Student: How can a binder grip a surface where oily side chains lie among acidic ones?

Tutor: It has to cover the nonpolar parts without stranding charges away from water or a partner. That is the problem this nuclear transport factor 2 family protein from Actinomycetota poses for an 83-residue minibinder. All structures and binding outcomes here are computed predictions, not laboratory measurements.

Student: The target sequence is: MVLCELENALSKDLEEVTRVLNLYIDGAGNGNADCLWSAFHESARWFGSMDGLDYDIDKDGFTALMVETPGNPSSAKIVDIQIAGTAATATVKEEGFWETNSFTNFFTLAFLDGRWQITCKTFAQTGGSRA

The starting binder is: SKNLTPEEQEELNEKKLKKIQRAVDKFVELFEDGKISRKSYYSLIKMILFGTKQYMSNTGVSPDDEDYAKLIDRMLELIEEAA

Predicted structure:
Amino acid sequence: MVLCELENALSKDLEEVTRVLNLYIDGAGNGNADCLWSAFHESARWFGSMDGLDYDIDKDGFTALMVETPGNPSSAKIVDIQIAGTAATATVKEEGFWETNSFTNFFTLAFLDGRWQITCKTFAQTGGSRA
Amino acid sequence: SKNLTPEEQEELNEKKLKKIQRAVDKFVELFEDGKISRKSYYSLIKMILFGTKQYMSNTGVSPDDEDYAKLIDRMLELIEEAA
């Protein structure tokens, strides 16, 4: 295998992982169920804490949450992506996702069934009570 | 919040109340129809409950506001039932 083929494969993976993260950003920000369904594995979970409380939400649950209480698509920035073969991690920071709430979201992704899919989002509230 | 008259803030508070009620009604419907799990339903109601309390604190809605208090009590009952 030549180095050029390895670099092209990694570049393609980075493009696809980025595309999937943008489906999350658009889906959660606009309350778009199809975007969320496309981005997340069928068994995906959101785990996290907000206001000192713990949350564990399956795909049907977080899709319903975002459809009924959409965030803000302009709040998000992808700040890290790491890819190792068929596995990846990413970080998306959200400032003003729900008005003044800020989050840091850690993602795991896997290449499964011929496509990259998010398997877990682990989030923490990192700021955002209104003054 | 900022630069709003009391009347403007009250109008926003009424709209927010109705949006929260609609979300809770929808989560109940989905749960009763078997379309979301009990664990997810519990998490959703809990998240909306504490988000509502935060909204009240941030905007000055009294804990004694009749409509908000009833909504809070409803969500607490739903959480207890789902726990």
């Amino acid at each position: 295998m030549v180095l050029c083929e390895l670099e092209n494969a990694l570049s393609k993976d980075l493009e696809e992982v980025t595309r999937v993260l943008n489906l999350y950003i658009d889906g959660a920000g606009n309350g778009n169920a199809d975007c969320l369904w496309s981005a997340f594995h069928e068994s995906a979970r959101w785990f996290g804490s907000m206001d000192g409380l713990d949350y564990d939400i399956d795909k049907d649950g977080f899709t319903a949450l975002m459809v009924e209480t959409p965030g803000n698509p302009s709040s998000a920035k992808i700040v890290d992506i790491q890819i190792a073969g068929t596995a990846a991690t990413a970080t998306v920071k959200e400032e003003g996702f729900w008005e003044t709430n800020s989050f840091t979201n850690f993602f795991t992704l896997a290449f499964l069934d011929g496509r990259w899919q998010i398997t877990c989002k682990t989030f923490a509230q990192t700021g955002g009570s209104r003054a | 919040s900022k630069n709003l008259t009391p009347e403007e803030q009250e109008e926003l508070n009424e709209k927010k109340l109705k949006k929260i009620q609609r979300a809770v009604d929808k989560f109940v419907e989905l749960f009763e129809d078997g379309k979301i799990s009990r664990k997810s339903y519990y998490s959703l109601i809990k998240m909306i409950l504490f988000g509502t309390k935060q909204y009240m604190s941030n905007t000055g809605v009294s804990p004694d506001d009749e409509d908000y208090a009833k909504l809070i009590d409803r969500m607490l009952e739903l959480i207890e039932e789902a726990a």

Each trial mutates the incumbent, the best binder so far, and only improvements carry forward. What does S to T at position 40 do?

Tutor: Binder S40 rests against target I57 and hydrogen-bonds to the backbone and side chain of D58. The mutation is predicted to impair binding severely, leaving no reliable placement on the target. Threonine keeps the hydroxyl, so its extra methyl probably lacks room.

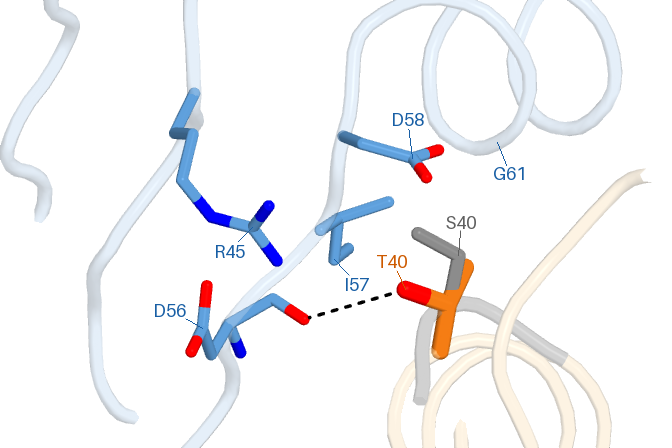
S to T at position 40, with the old side chain gray, the new orange, and target residues including I57 and D58 blue. Here and below, any dashes link polar atoms that lie close in one sampled model; the text goes by what most predictions agree on, which may be fewer bonds.

Student: What about F to T at position 50, where the ring lies against target L53?

Tutor: That is predicted to impair binding. Threonine meets target D51 instead, and probably offers too little nonpolar surface to replace the ring.

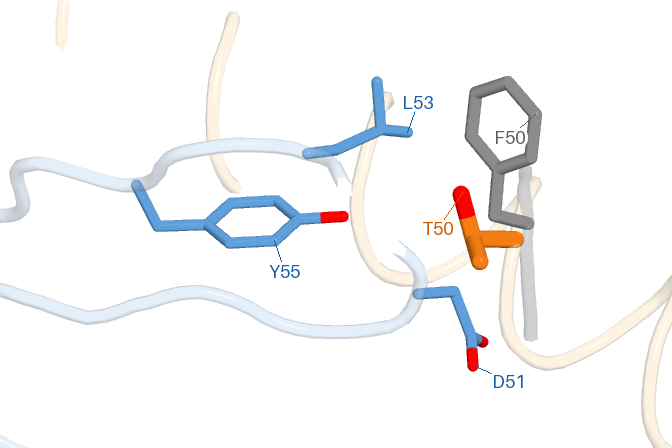
F to T at position 50, with target D51, L53 and Y55.

Student: And F to D at position 50, starting from that same contact with target L53?

Tutor: Aspartate is predicted to impair binding greatly, and no dependable arrangement emerges. It likely both loses hydrophobic contact and repels the nearby target acids.

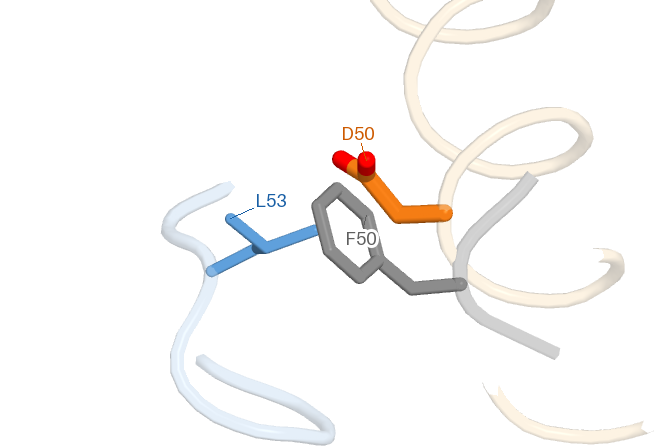
F to D at position 50, with target L53.

Student: Binder A23 grazes target E68 and T69. How does A to K at position 23 fare?

Tutor: It is predicted to impair binding sharply, and the binder's placement becomes uncertain. A long side chain may not fit where the first helix approaches the target, even with an opposite charge nearby.

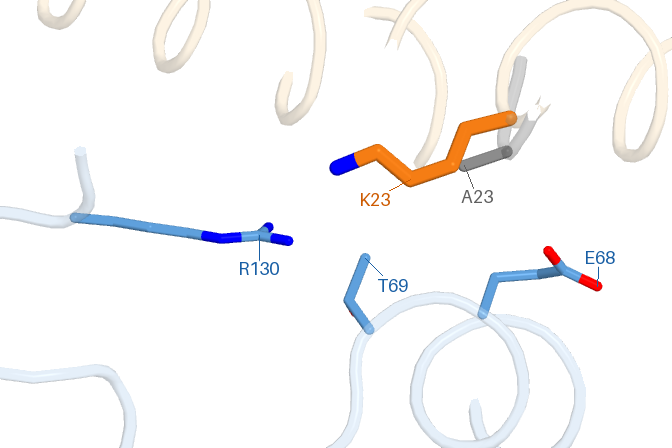
A to K at position 23, with target E68, T69 and R130.

Student: What of K to F at position 26, where lysine leans on target E68?

Tutor: The mutation is predicted to impair binding heavily. The ring still meets E68, but presumably suits an acidic neighbor much less than a flexible, positive side chain does.

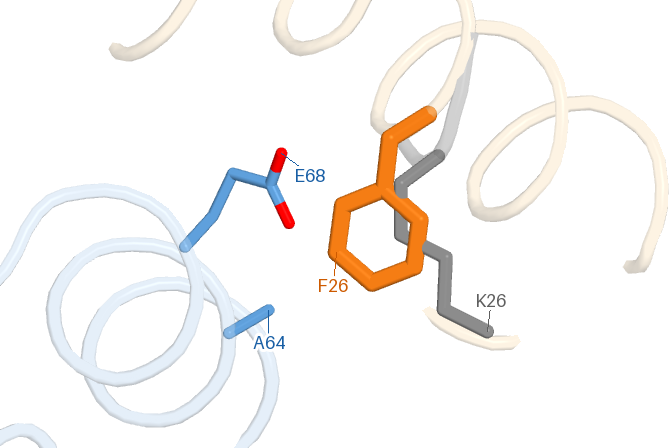
K to F at position 26, with target A64 and E68.

Student: How about F to L at position 50, replacing the ring beside target L53?

Tutor: Predicted binding is essentially unchanged, so the incumbent stays. Leucine contacts target M50 and D51. Elsewhere, binder N58 gains a hydrogen bond to target S129, while binder M47 loses target M50. A sizable aliphatic group apparently can stand in for the ring.

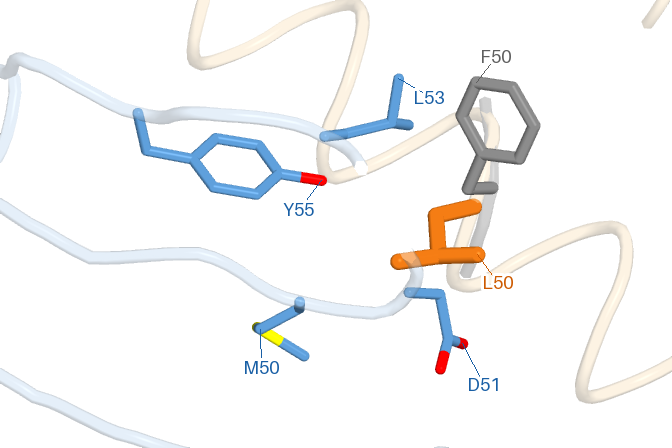
F to L at position 50, with target M50, D51, L53 and Y55.

Student: And F to P at position 50, again replacing the neighbor of target L53?

Tutor: Proline is predicted to impair binding drastically. It only skims target D51 and R130 and, lacking a backbone amide hydrogen, may also distort the binder's second helix.

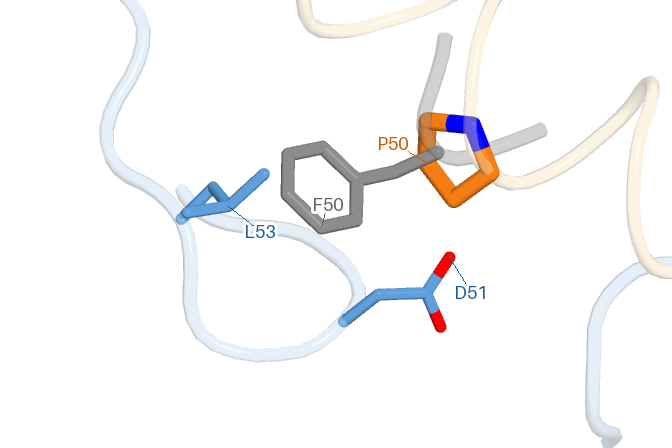
F to P at position 50, with target D51 and L53.

Student: Binder K39 lies against target D56 and forms a salt bridge with it. What follows from K to Y at position 39?

Tutor: This is predicted to impair binding. Tyrosine hardly reaches D56, and the lost charge pairing probably outweighs a new contact between binder S43 and target Y55.

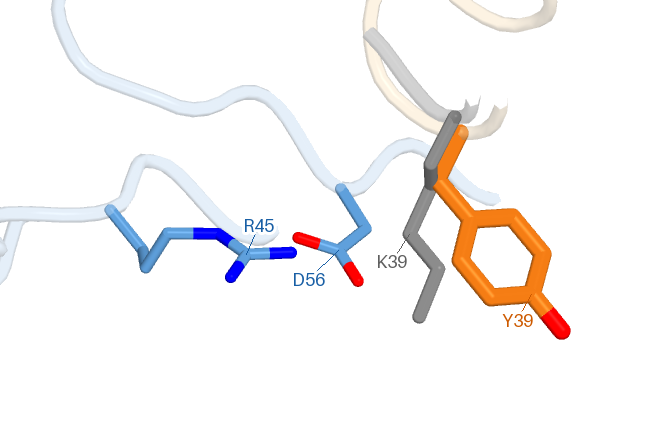
K to Y at position 39, with target R45 and D56.

Student: Binder I20 has no consistent contact with the target. What does I to Y at position 20 do?

Tutor: It is predicted to improve binding, and this variant becomes the incumbent. Tyrosine has no regular partner either, but binder K16 gains a salt bridge to target E99, and binder S43 and M47 reach target Y55 and F123, respectively. Binder F50 leaves target L53. The effect seems indirect, and the contacts do not show how it arises.

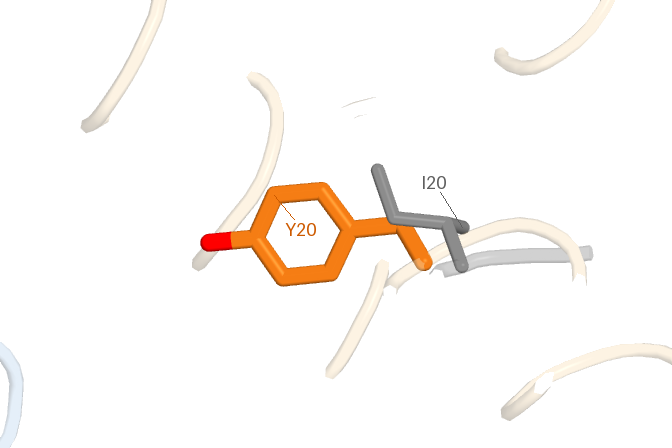
I to Y at position 20, with no target residue near enough to draw.

Student: Binder F50 now rests on target M50 and Q125. What about F to V at position 50?

Tutor: Valine is predicted to impair binding. It touches target M50 and D51, as leucine does, so the partners alone cannot explain the difference. Like threonine, it is smaller and branches near the backbone, which may cost both buried surface and helix stability.

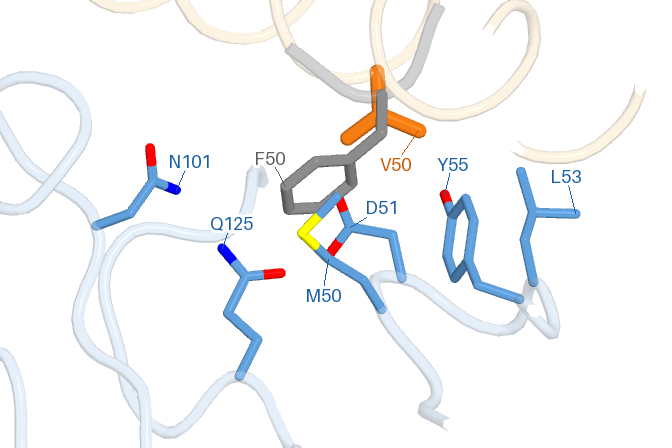
F to V at position 50, with target residues including M50, D51 and Q125.

Student: How does A to Q at position 23 fare, given alanine's faint contact with target E68 and T69?

Tutor: It is predicted to impair binding severely. Glutamine presses on T69, while binder K46, M47 and F50 lose target L53, F123 and Q125, respectively. As with lysine, extra bulk here may push the binder out of place.

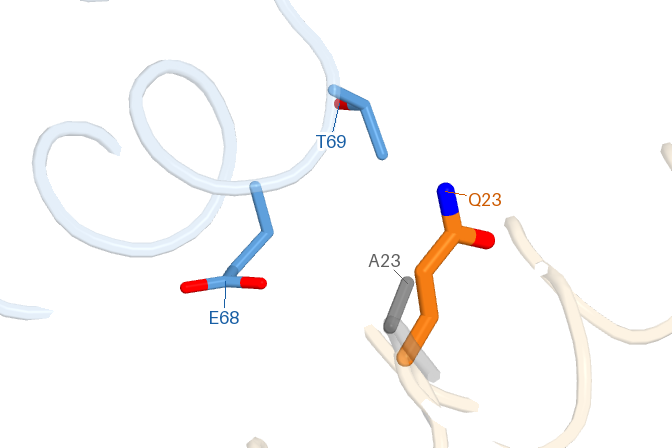
A to Q at position 23, with target E68 and T69.

Student: Binder K19 only brushes target E68, T69 and P70. What of K to M at position 19?

Tutor: Methionine is predicted to improve binding and joins Y20 in the incumbent. It settles against target T69, whose methyl group plausibly suits an uncharged neighbor. Binder A23 gains contact with target E68 as binder F27 loses it. In the binder's loop, I36 reaches target D58, and the hydrogen bond from S37 to that residue becomes a backbone one.

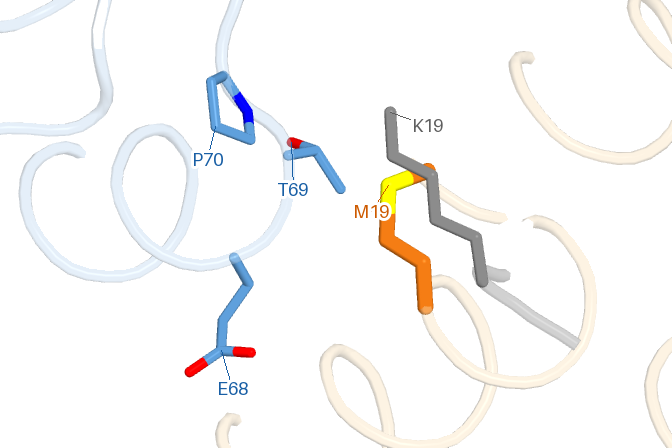
K to M at position 19, with target E68, T69 and P70.

Student: What happens with M to S at position 47, where methionine sits among target Y55, L65, W98 and F123?

Tutor: The mutation is predicted to impair binding greatly. Serine scarcely reaches target M50, Y55, L65 and W98. Being short and polar, it probably leaves this hydrophobic hollow unfilled.

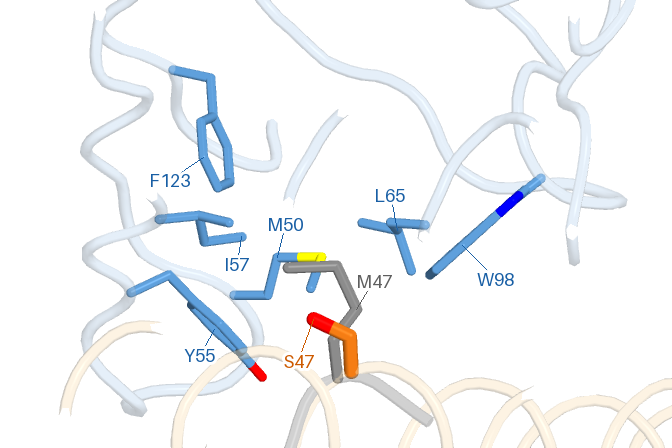
M to S at position 47, with target residues including Y55, L65, W98 and F123.

Student: Binder S43 contacts target Y55 and I57 and hydrogen-bonds to the backbone of D56. What about S to I at position 43?

Tutor: Isoleucine is predicted to impair binding sharply, with no trustworthy bound arrangement. Its side chain cannot make that hydrogen bond and may crowd the target's strand.

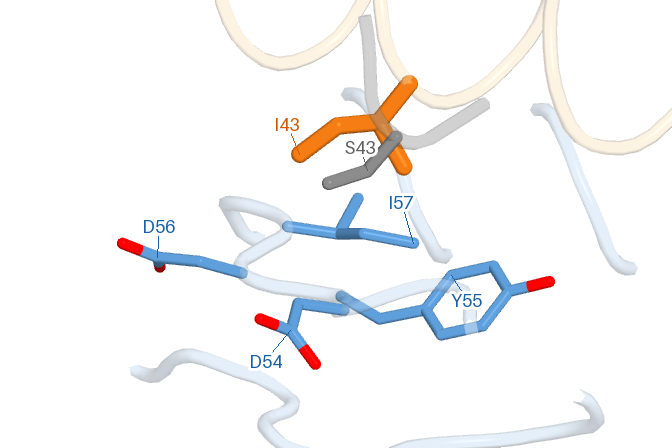
S to I at position 43, with target D54, Y55, D56 and I57.

Student: Binder T59 has no regular partner on the target. How does T to H at position 59 fare?

Tutor: This mutation is predicted to improve binding, so the incumbent now carries H59 alongside M19 and Y20. Histidine lies against target E99 and hydrogen-bonds to it, while binder K16 loses its salt bridge there. The longer side chain likely brings a donor within reach of the acid.

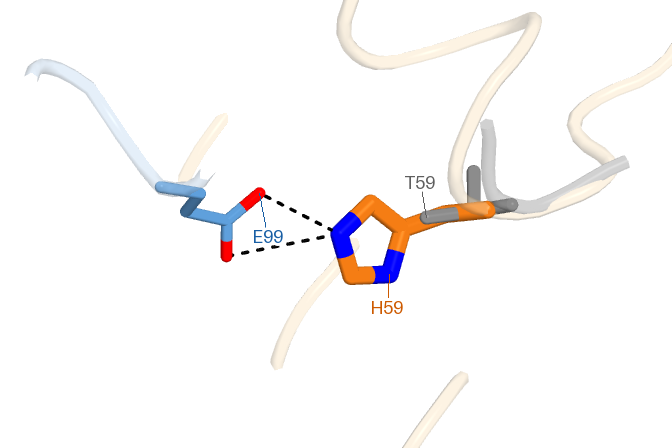
T to H at position 59, with target E99.

Student: And K to N at position 53, where lysine just grazes target A131?

Tutor: Asparagine is predicted to impair binding. It makes no lasting contact, binder F50 loses target R130, and binder N58 loses its hydrogen bond to target S129. Asparagine is a poorer helix former, so it may unsettle the stretch facing that target loop.

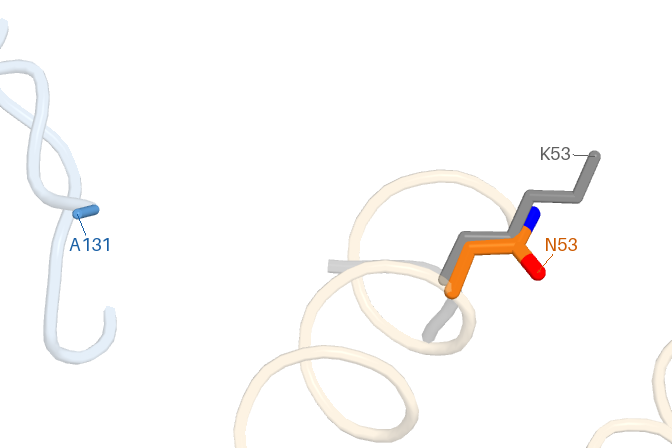
K to N at position 53, with target A131.

Student: Binder R22 forms a salt bridge with target E68. What does R to K at position 22 do?

Tutor: Binding is predicted to stay about level, and the incumbent keeps arginine. Lysine lies against E68 and preserves the bridge, so either positive group seems to serve.

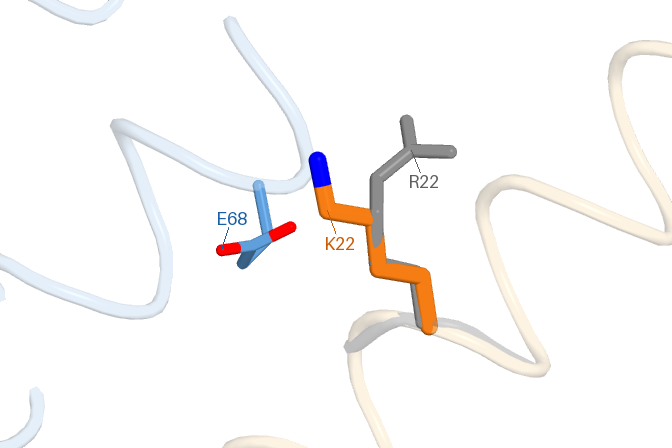
R to K at position 22, with target E68.

Student: What about R to L at position 22, starting from that same bridge to target E68?

Tutor: Again, predicted binding hardly changes, and the incumbent stands. Leucine only brushes E68, suggesting that the bridge adds little net benefit, perhaps because water competes for both charges.

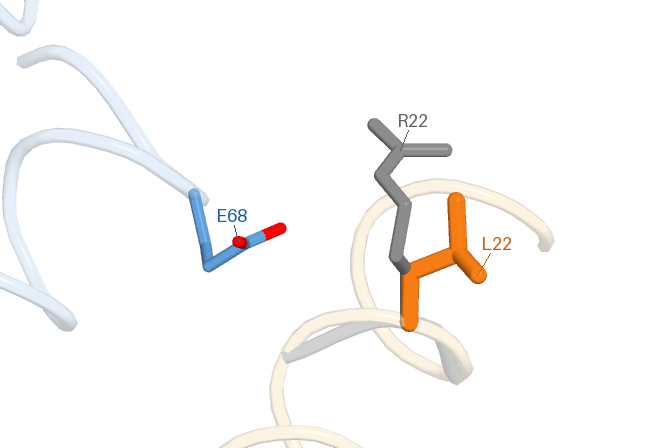
R to L at position 22, with target E68.

Student: Binder M47 now contacts target M50, Y55, L65, W98 and F123. What follows from M to G at position 47?

Tutor: Glycine is predicted to impair binding drastically. Only a faint contact with target Y55 survives there, and binder F50 loses target R130 and A131. As with serine, an empty hollow is the likely cause, and glycine may also loosen the helix.

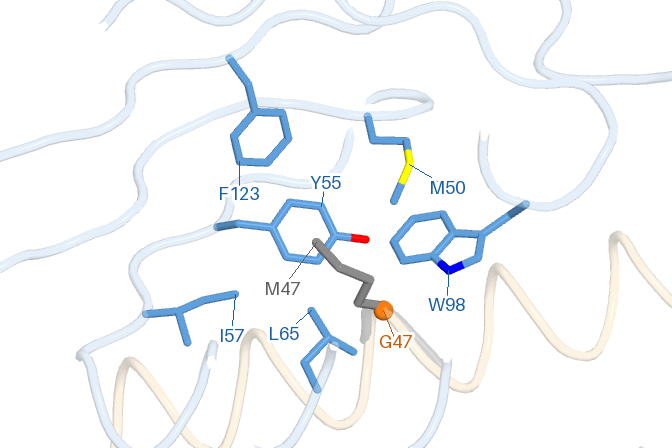
M to G at position 47, with target residues including M50, Y55, L65, W98 and F123.

Student: Which design ranks highest overall?

Tutor: The one combining I to Y at position 20, K to M at position 19 and T to H at position 59. Together they are predicted to improve binding greatly over the start, with a confidently modelled interface.

Its sequence is: SKNLTPEEQEELNEKKLKMYQRAVDKFVELFEDGKISRKSYYSLIKMILFGTKQYMSNHGVSPDDEDYAKLIDRMLELIEEAA

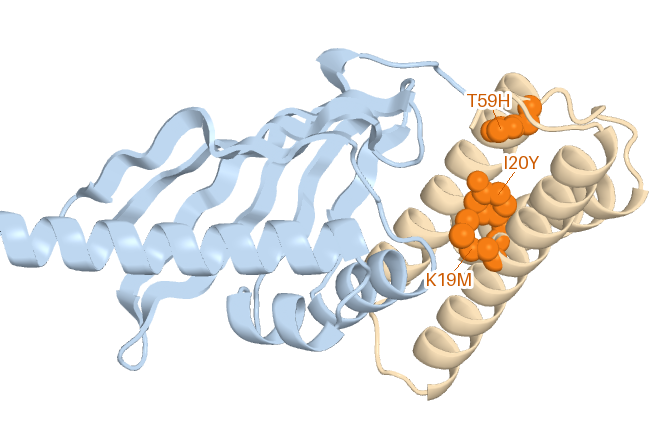
The whole final complex, with the target pale blue, the binder pale orange, and the mutated side chains M19, Y20 and H59 as orange spheres.

Student: So what does this target want from a binder?

Tutor: The predictions favor a hydrophobic center, with binder M47 among target M50, Y55, L65, W98 and F123, and a large nonpolar residue, F or L, at binder position 50. Binder F27 and L44 also cover target L65, though no trial tests them.

Where the chains come close, they favor small residues: binder S40 and S43 hydrogen-bonding to the target backbone at D58 and D56, and binder A23 beside target E68. Around the rim, they favor binder M19 against target T69, H59 at target E99, and lysines at binder positions 26 and 39 near target acids. Binder Y20 appears to help indirectly, while position 22 accepts R, K or L.

In the binder, the predictions argue against added bulk at 23, 40 or 43, a much shorter side chain at 47, small, acidic or helix-breaking residues at 50, aromatic rings at 26 or 39, and asparagine at 53.